Designing a nanobody against an S4 domain protein

The binder covers a surface of strands and loops where small hydrophobic side chains and exposed backbone lie among charged residues. That surface belongs to an RNA-binding S4 domain-containing protein from Alphaproteobacteria. All structures here are modelled, and every verdict on binding is a prediction drawn from them rather than a measurement.

Target sequence: MKAGQLRLDKWLWFARFARTRSLAARLVGDGHVRINGKRAEAPAKGVCVGDVVTVAAAHATMSVRILALGERRGPAPEARRLYADLSAPDAAGDSNPDASPDHSLESL

Starting nanobody: EVQLVESGGGLVQPGGSLTLSCAASGFTVSSYVMAWYRQAPGKKRELVAGIDIRGKTNYMDSVKGRFTISRDNAKNSVYLQMNSLRAEDTAVYYCAAFGVIGGRNYEYWGQGTLVTVSS

Folding the sequences together gives this model.
């Protein structure tokens, strides 16, 4: 295991994009996952903070930026802190949000 | 107003070292993922190194052991120490910040600083 990287399948499982580690590996192996626009070659492919992961599910495609690799598969609020959801609409024109850093980045 | 200002780029010989600096204003670097990217002519921009809000660092394989990202919260700045430079490290280097605050995505980029590694 390379320092500063985590396996893609493990990260998908930590971030709750798959209920099990085995399902995460199948998503990657079936070609449903991209890293930085390129189809992931293997479930063991390393990911880093800053990478963009795209998951093509049956009902939706999600693109997320990795904010943390995580240390375990925690509850949903903890998992939500591992990424920024790039598929969600952003507030237009908002360029300076840092008046009061949000202590609860983990949930919302 | 948010700004990220990179500095420290320049011309250096192979095997040399440079320290890039990224001074942030308008937000607190410790509340964001901070990262260095680079873009060589004719190539896609690529992630070089990142540091998350907990201080954990990540590196692309080709720079691991040669480059070090660090954060100085008191100076609200991020650095990239680049050692054992090679010709393939020639690129414009960009500082970036990524975060989610109040459910909104925030993404800021600097203008870049040129690093040229040449004999």
């Amino acid at each position: 295991m390379k320092a500063g990287q985590l396996r893609l399948d493990k990260w998908l499982w930590f971030a709750r994009f798959a209920r099990t580690r085995s399902l995460a590996a199948r998503l990657v192996g079936d070609g449903h996952v991209r890293i930085n626009g390129k189809r992931a070659e293997a479930p063991a492919k390393g990911v880093c903070v800053g990478d963009v992961v795209t998951v093509a599910a049956a009902h939706a495609t999600m693109s997320v930026r990795i904010l943390a690799l995580g240390e375990r598969r925690g509850p949903a609020p903890e998992a939500r802190r591992l990424y920024a959801d790039l598929s969600a609409p952003d507030a237009a024109g908002d360029s300076n949000p840092d008046a009061s850093p949000d202590h609860s980045l983990e949930s919302l | 107003e948010v700004q990220l200002v990179e500095s420290g780029g320049g011309l250096v010989q192979p095997g040399g070292s440079l320290t890039l600096s990224c001074a942030a204003s308008g937000f607190t670097v410790s509340s964001y993922v901070m990262a260095w990217y680079r873009q060589a002519p004719g190539k896609k921009r690529e992630l070089v190194a990142g540091i998350d809000i907990r201080g954990k660092t990540n590196y692309m394989d080709s720079v691991k052991g040669r480059f070090t990202i660090s954060r100085d919260n008191a100076k609200n700045s991020v650095y990239l120490q680049m050692n054992s430079l090679r010709a393939e490290d020639t690129a414009v280097y960009y500082c970036a910040a990524f975060g989610v605050i109040g459910g909104r995505n925030y993404e800021y980029w600097g203008q870049g600083t040129l690093v040229t590694v040449s004999s």

Numbering runs sequentially along each chain, without an antibody scheme. At the start, binder Val33, Leu47, Asp52 and Asn58 gather around target Val49 and Gly50. Binder Tyr37, Phe98 and Glu107 meet target Arg65, and binder Asp61 pairs with target Lys2. Each variant is built on, and compared with, the best design so far, called the reference.

1. I'd call Tyr32→Lys a predicted loser for binding. This CDR1 tyrosine has no lasting target contact, yet with lysine the binder cannot be placed reliably. The ring may support its own loop, but the contacts offer no explanation.

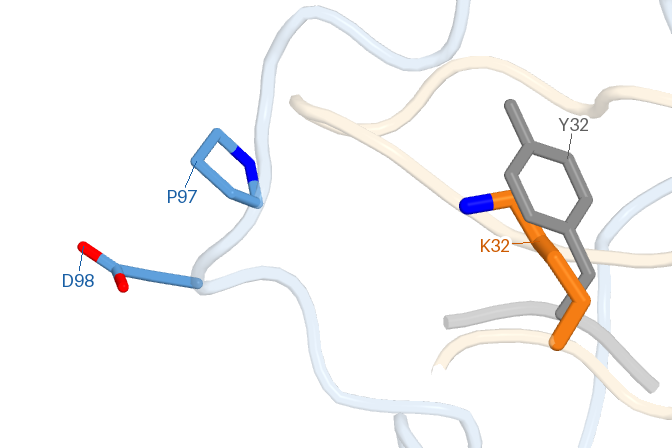
Tyr32→Lys, with the old side chain in gray, the new one in orange, and target Pro97 and Asp98 in blue. Dashes in these pictures mark polar contacts in a single prediction; some don't hold up in repeat predictions, and the text doesn't count them.

2. The Ile101→Arg variant, set against the reference, is predicted to be an equivalent binder. In CDR3, isoleucine has no regular partner, whereas arginine forms a salt bridge with target Asp98 and rests against target Pro101 and Asp102. Binder Asn105 and Tyr106 also reach target Ala91. Holding this probably flexible tail may cost as much as it returns, and isoleucine stays.

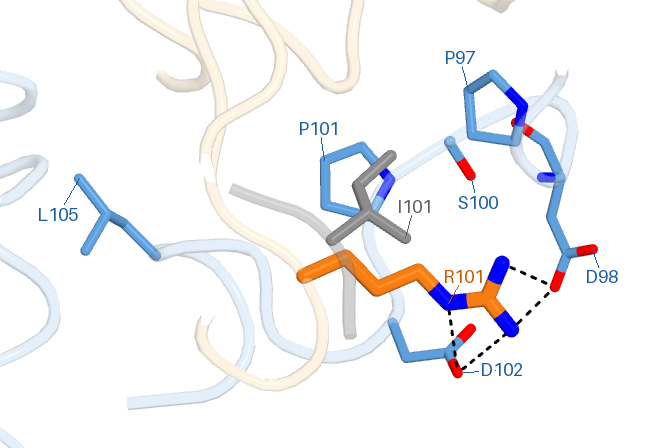
Ile101→Arg beside target Asp98, Pro101 and Asp102.

3. The model suggests that Arg54→Gly/Glu107→Met leaves affinity lower than before. Salt bridges are removed from both CDR2 and CDR3, binder Arg54 to target Glu71 and binder Glu107 to target Arg65, and no dependable pose emerges. This variant cannot tell us which mutation matters more.

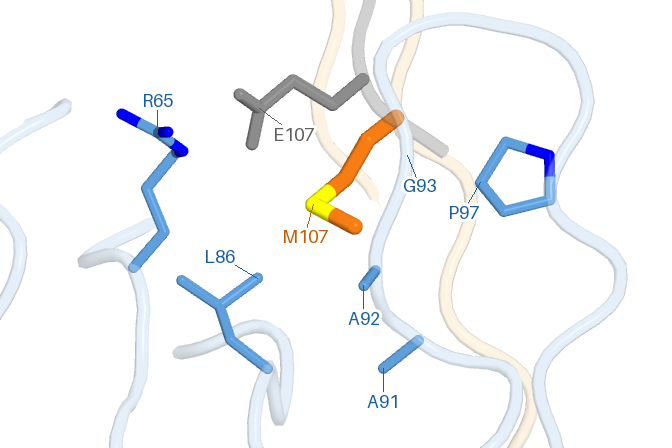
Glu107→Met with target Arg65, Leu86 and Ala91.

4. With Ser31→Glu, the binder is expected to bind as before. The pose moves, but neither side chain at this CDR1 position engages the target consistently, so the added charge probably sits in solvent. The reference keeps serine.

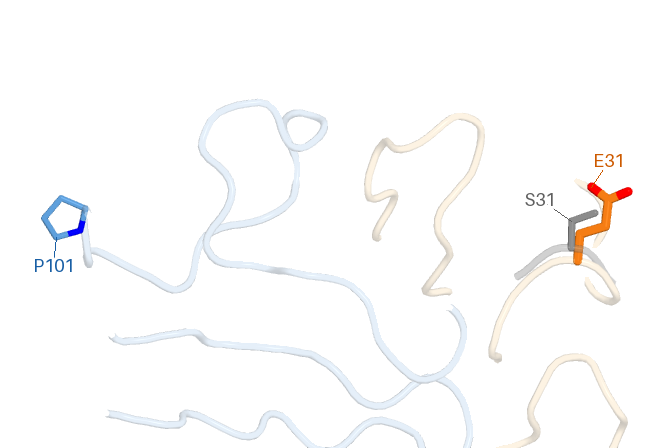
Ser31→Glu with target Pro101.

5. Swap in Val33→Ile and the design ends up a weaker binder in the prediction. This CDR1 valine nestles against target Val49 and Leu67, while the isoleucine variant has no trustworthy placement. Since isoleucine adds just one carbon, the hydrophobic fit seems to have little spare room.

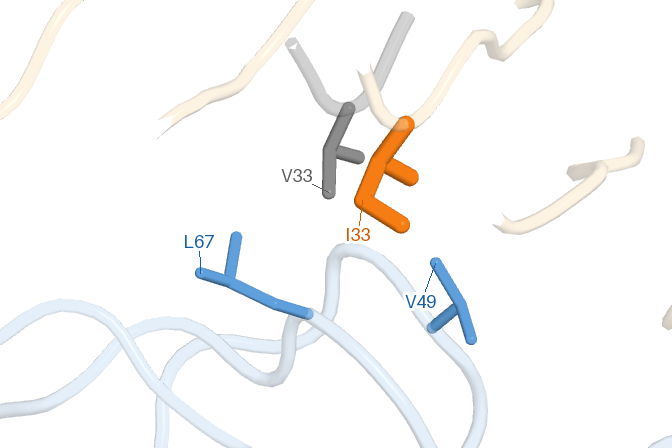
Val33→Ile beside target Val49 and Leu67.

6. Let's talk about Gly26→Asn/Asp52→Phe. It hurts predicted binding. Gly26 in CDR1 has no stable target contact, while Asp52 in CDR2 leans on target Val49. After both mutations the pose is uncertain. The ring may crowd the interface, or losing glycine may strain CDR1. The starting design remains the reference.

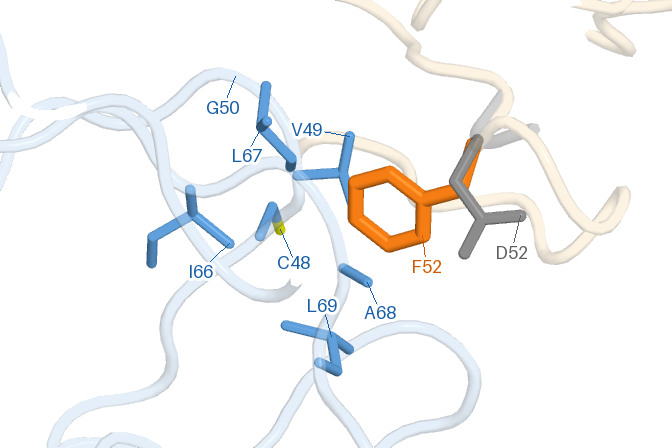
Asp52→Phe laid onto the earlier design's pose, near target Val49, Gly50 and Leu67.

7. I'd call Arg54→Lys/Gly99→Ala a predicted winner for binding. Position 54 gives up its salt bridge to target Glu71, and position 99 in CDR3 has no persistent contact before or after. The binder shifts, however, and its Val100 now touches target Leu67. Alanine may stiffen CDR3, though neither mutation can take the credit alone. Both enter the reference.

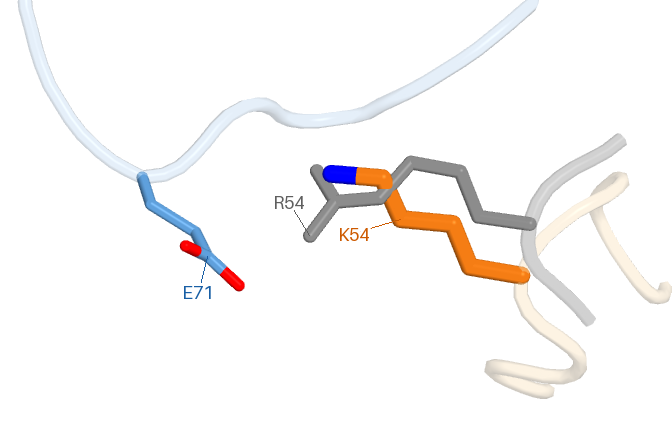
Arg54→Lys with target Glu71.

8. The Asn58→Phe variant is predicted to be a far weaker binder than the reference. This CDR2 asparagine lies against target Gly4 and Cys48, and with phenylalanine the model cannot settle on a pose. A bulky, nonpolar ring plausibly fits poorly so close to the target's loop backbone.

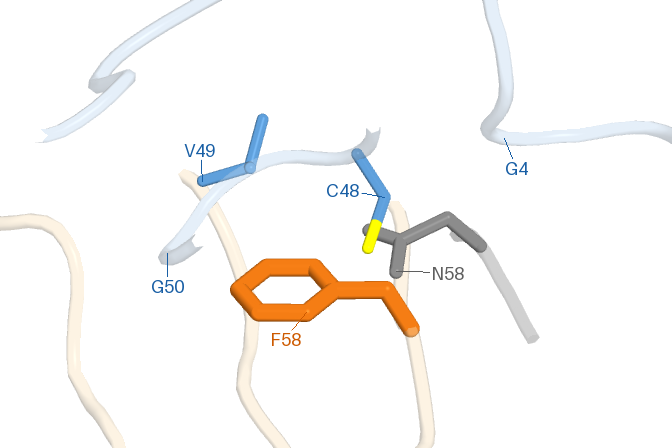
Asn58→Phe beside target Gly4, Cys48 and Val49.

9. The model suggests that Arg104→Glu lowers affinity. Neither residue at this CDR3 position holds on to the target, and the shifted pose even lets binder Lys54 pair with target Glu71. Direct contacts do not account for the loss, although longer-range repulsion from the target's acidic tail might.

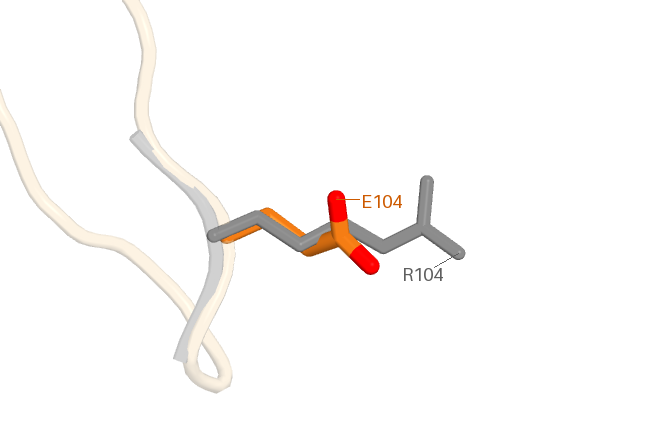
Arg104→Glu, with the old binder laid onto the new pose and no target residue close enough to draw.

10. With Ser31→Thr/Arg104→Glu, the binder is expected to bind less readily. The pose changes again, with neither position making a durable contact before or after. Since Glu104 is unfavorable alone, the simplest reading is that Thr31 fails to rescue it.

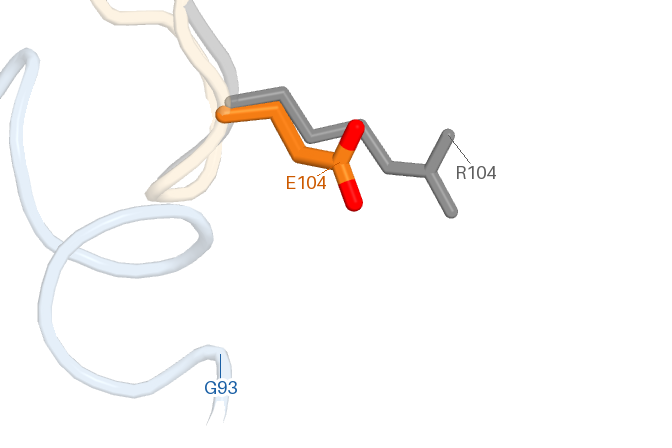
Arg104→Glu with target Gly93.

11. Swap in Asn105→Asp and predicted binding ends up weaker. This CDR3 asparagine hydrogen-bonds to the backbone of target Asp85. Aspartate keeps that bond, packs against target Ala84 and Asp85, and adds a salt bridge to target Arg80. But the binder moves, its Asp52 leaves target Val49, and its Lys64 approaches the like-charged target Lys2. These distant costs may outweigh the local gains.

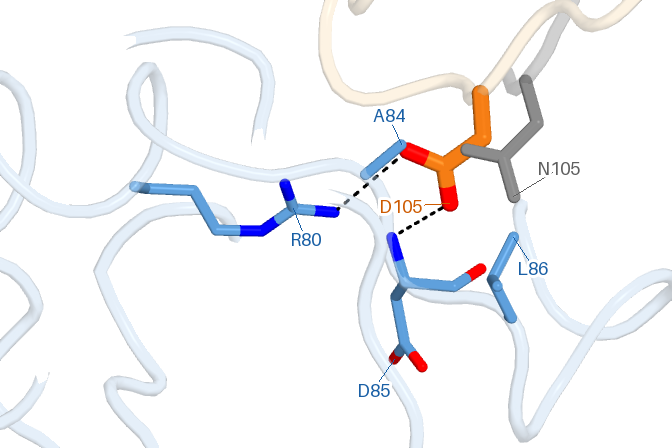
Asn105→Asp beside target Arg80, Ala84 and Asp85.

12. Let's talk about Asn58→Tyr. It weakens binding in the model. Tyrosine keeps target Cys48 but trades target Gly4 for packing and a backbone hydrogen bond at target Val49, which binder Asp52 releases as the pose shifts. Both aromatic replacements fare worse than asparagine, suggesting that this site prefers a compact side chain.

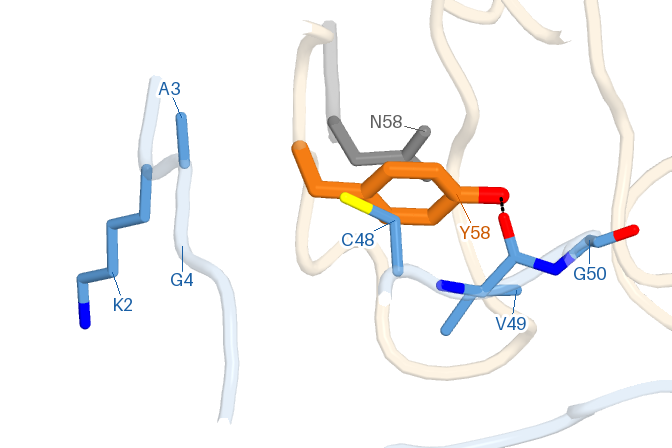
Asn58→Tyr beside target Gly4, Cys48 and Val49.

13. I'd call Lys56→Gln a winner for predicted binding. The CDR2 lysine has no settled partner, whereas glutamine lies against target Gly4 in an adjusted pose. Removing a positive charge may also ease the approach to the target's amino-terminal segment, which carries Lys2. Gln56 joins Lys54 and Ala99 in the reference.

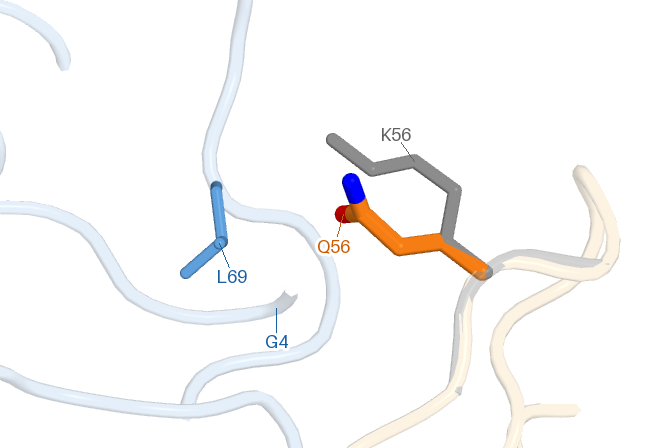
Lys56→Gln with target Gly4 and Leu69, the old binder laid onto the new pose.

14. The Glu107→Leu variant, set against the reference, is computed to be a far weaker binder. Leucine cannot replace glutamate's salt bridge to target Arg65, and the binder loses any convincing placement. Position 107 changes alone here, which supports the inference that this charge pair anchors the interface and fits the earlier loss involving methionine.

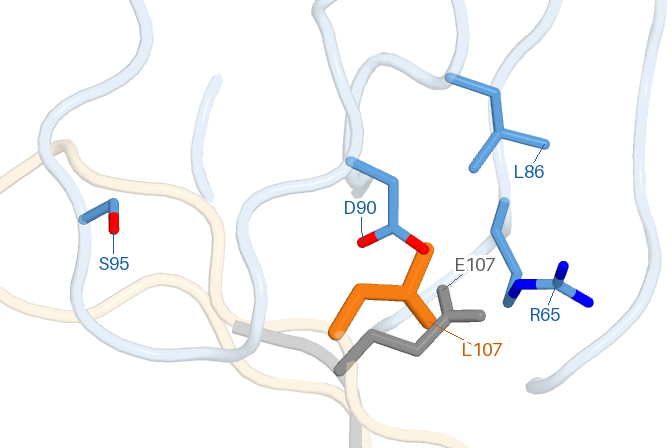
Glu107→Leu with target Arg65, Leu86 and Asp90.

15. The model suggests that Asp52→Met/Ile101→Asn leaves affinity much lower than before. In the reference, binder Asp52 touches target Val49 and binder Ile101 has no firm contact; the variant yields no reliable complex. Both variants that enlarge position 52 lose ground, but each carries a second mutation, so the cause remains open.

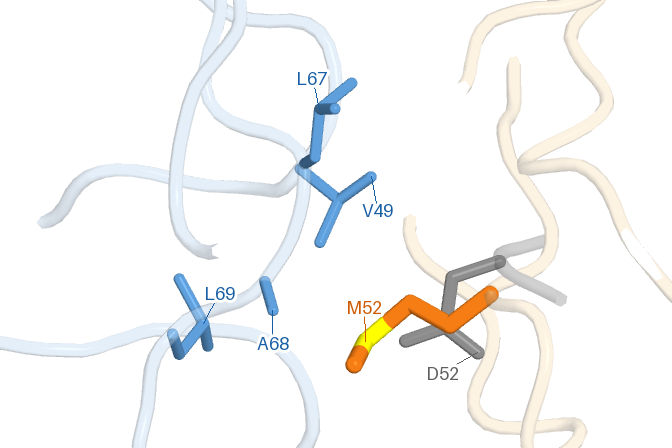
Asp52→Met beside target Val49, Leu67 and Leu69.

16. With Val100→Tyr, the binder is expected to bind far more readily. This CDR3 valine contacts target Leu67 and Ala84, whereas tyrosine lies against Arg80 and Arg81 on a target helix. An aromatic ring suits arginine's long chain and flat charged group, which may explain part of the gain. As the pose shifts, binder Asn58 hydrogen-bonds to the backbone of target Val49, while binder Asn105 hydrogen-bonds to target Arg80 and presses against target Asp85. Tyr100 is carried forward.

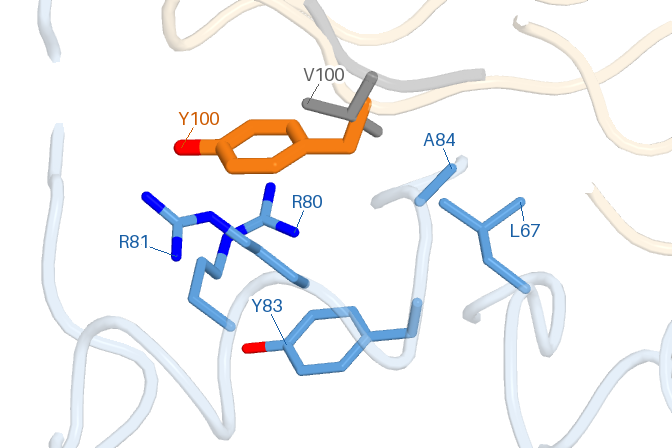
Val100→Tyr among target Leu67, Arg80, Arg81 and Ala84.

17. Swap in Asn105→Lys and the design ends up a far weaker binder in the model. Asparagine's contacts with target Arg80, Ala84 and Asp85 give way to backbone hydrogen bonds between target Leu86 and Ala91 and a salt bridge with target Asp90. Binder Tyr100 also gains packing in the altered pose, evidently without compensating. Both charges tried at position 105 move the binder and do worse, so the neutral amide appears to fit best.

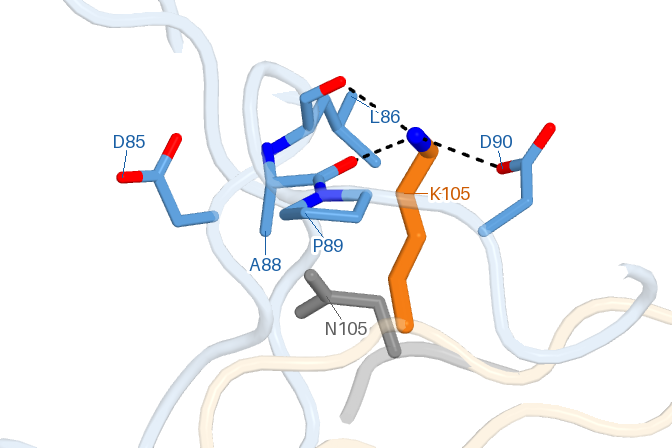
Asn105→Lys with target Asp85, Leu86 and Asp90, the old binder laid onto the new pose.

18. Let's talk about Arg104→Tyr. It leaves predicted binding about the same. Arginine has no sustained contact, and tyrosine only grazes target Asp90. Positive charge seems dispensable here, so the earlier penalty more likely comes from introducing glutamate. The reference keeps arginine.

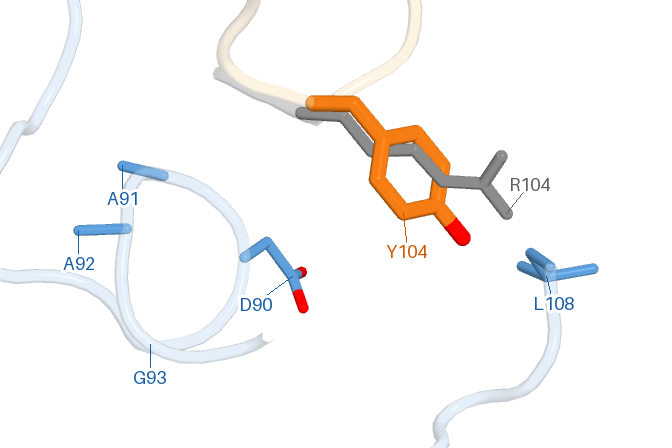
Arg104→Tyr with target Asp90, Ala91 and Gly93.

The best design overall carries Arg54→Lys/Lys56→Gln/Gly99→Ala/Val100→Tyr. It is predicted to bind far better than the start, and its interface is modelled with confidence.

Final nanobody: EVQLVESGGGLVQPGGSLTLSCAASGFTVSSYVMAWYRQAPGKKRELVAGIDIKGQTNYMDSVKGRFTISRDNAKNSVYLQMNSLRAEDTAVYYCAAFAYIGGRNYEYWGQGTLVTVSS

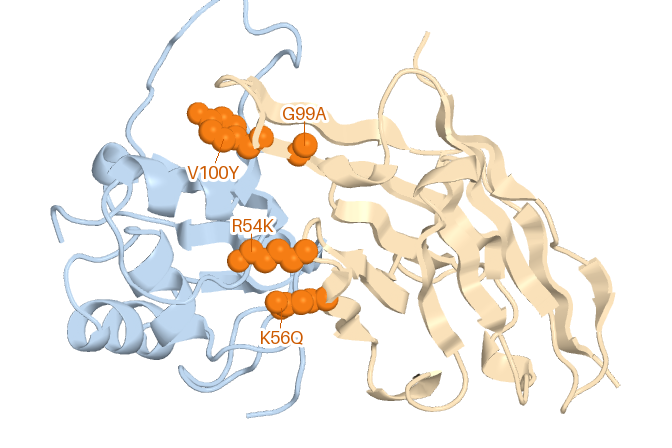
The final complex, with the target in pale blue, the binder in pale orange, and side chains that differ from the start as orange spheres.

For this target, the predictions favor an acidic residue at binder position 107 facing target Arg65, accompanied by binder Tyr37 and Phe98. They favor tyrosine at binder position 100 against target Arg80 and Arg81, and a small hydrophobic valine at 33 against target Val49 and Leu67. Compact, neutral asparagines suit binder positions 58 and 105, where they bond to target backbone. Framework Leu47 and Asp61 complete the interface at target Gly50 and Lys2, though neither is varied. Binder Gln56 and the Lys54/Ala99 pair are favored too, despite having no steady contact in the final complex.

The predictions argue against extra bulk at binder positions 33 and 58, lysine at 32, glutamate at 104, either charge at 105, a hydrophobic residue at 107 and, less certainly, large side chains at 52. Extra contacts with the target's acidic tail bring no predicted gain in these variants.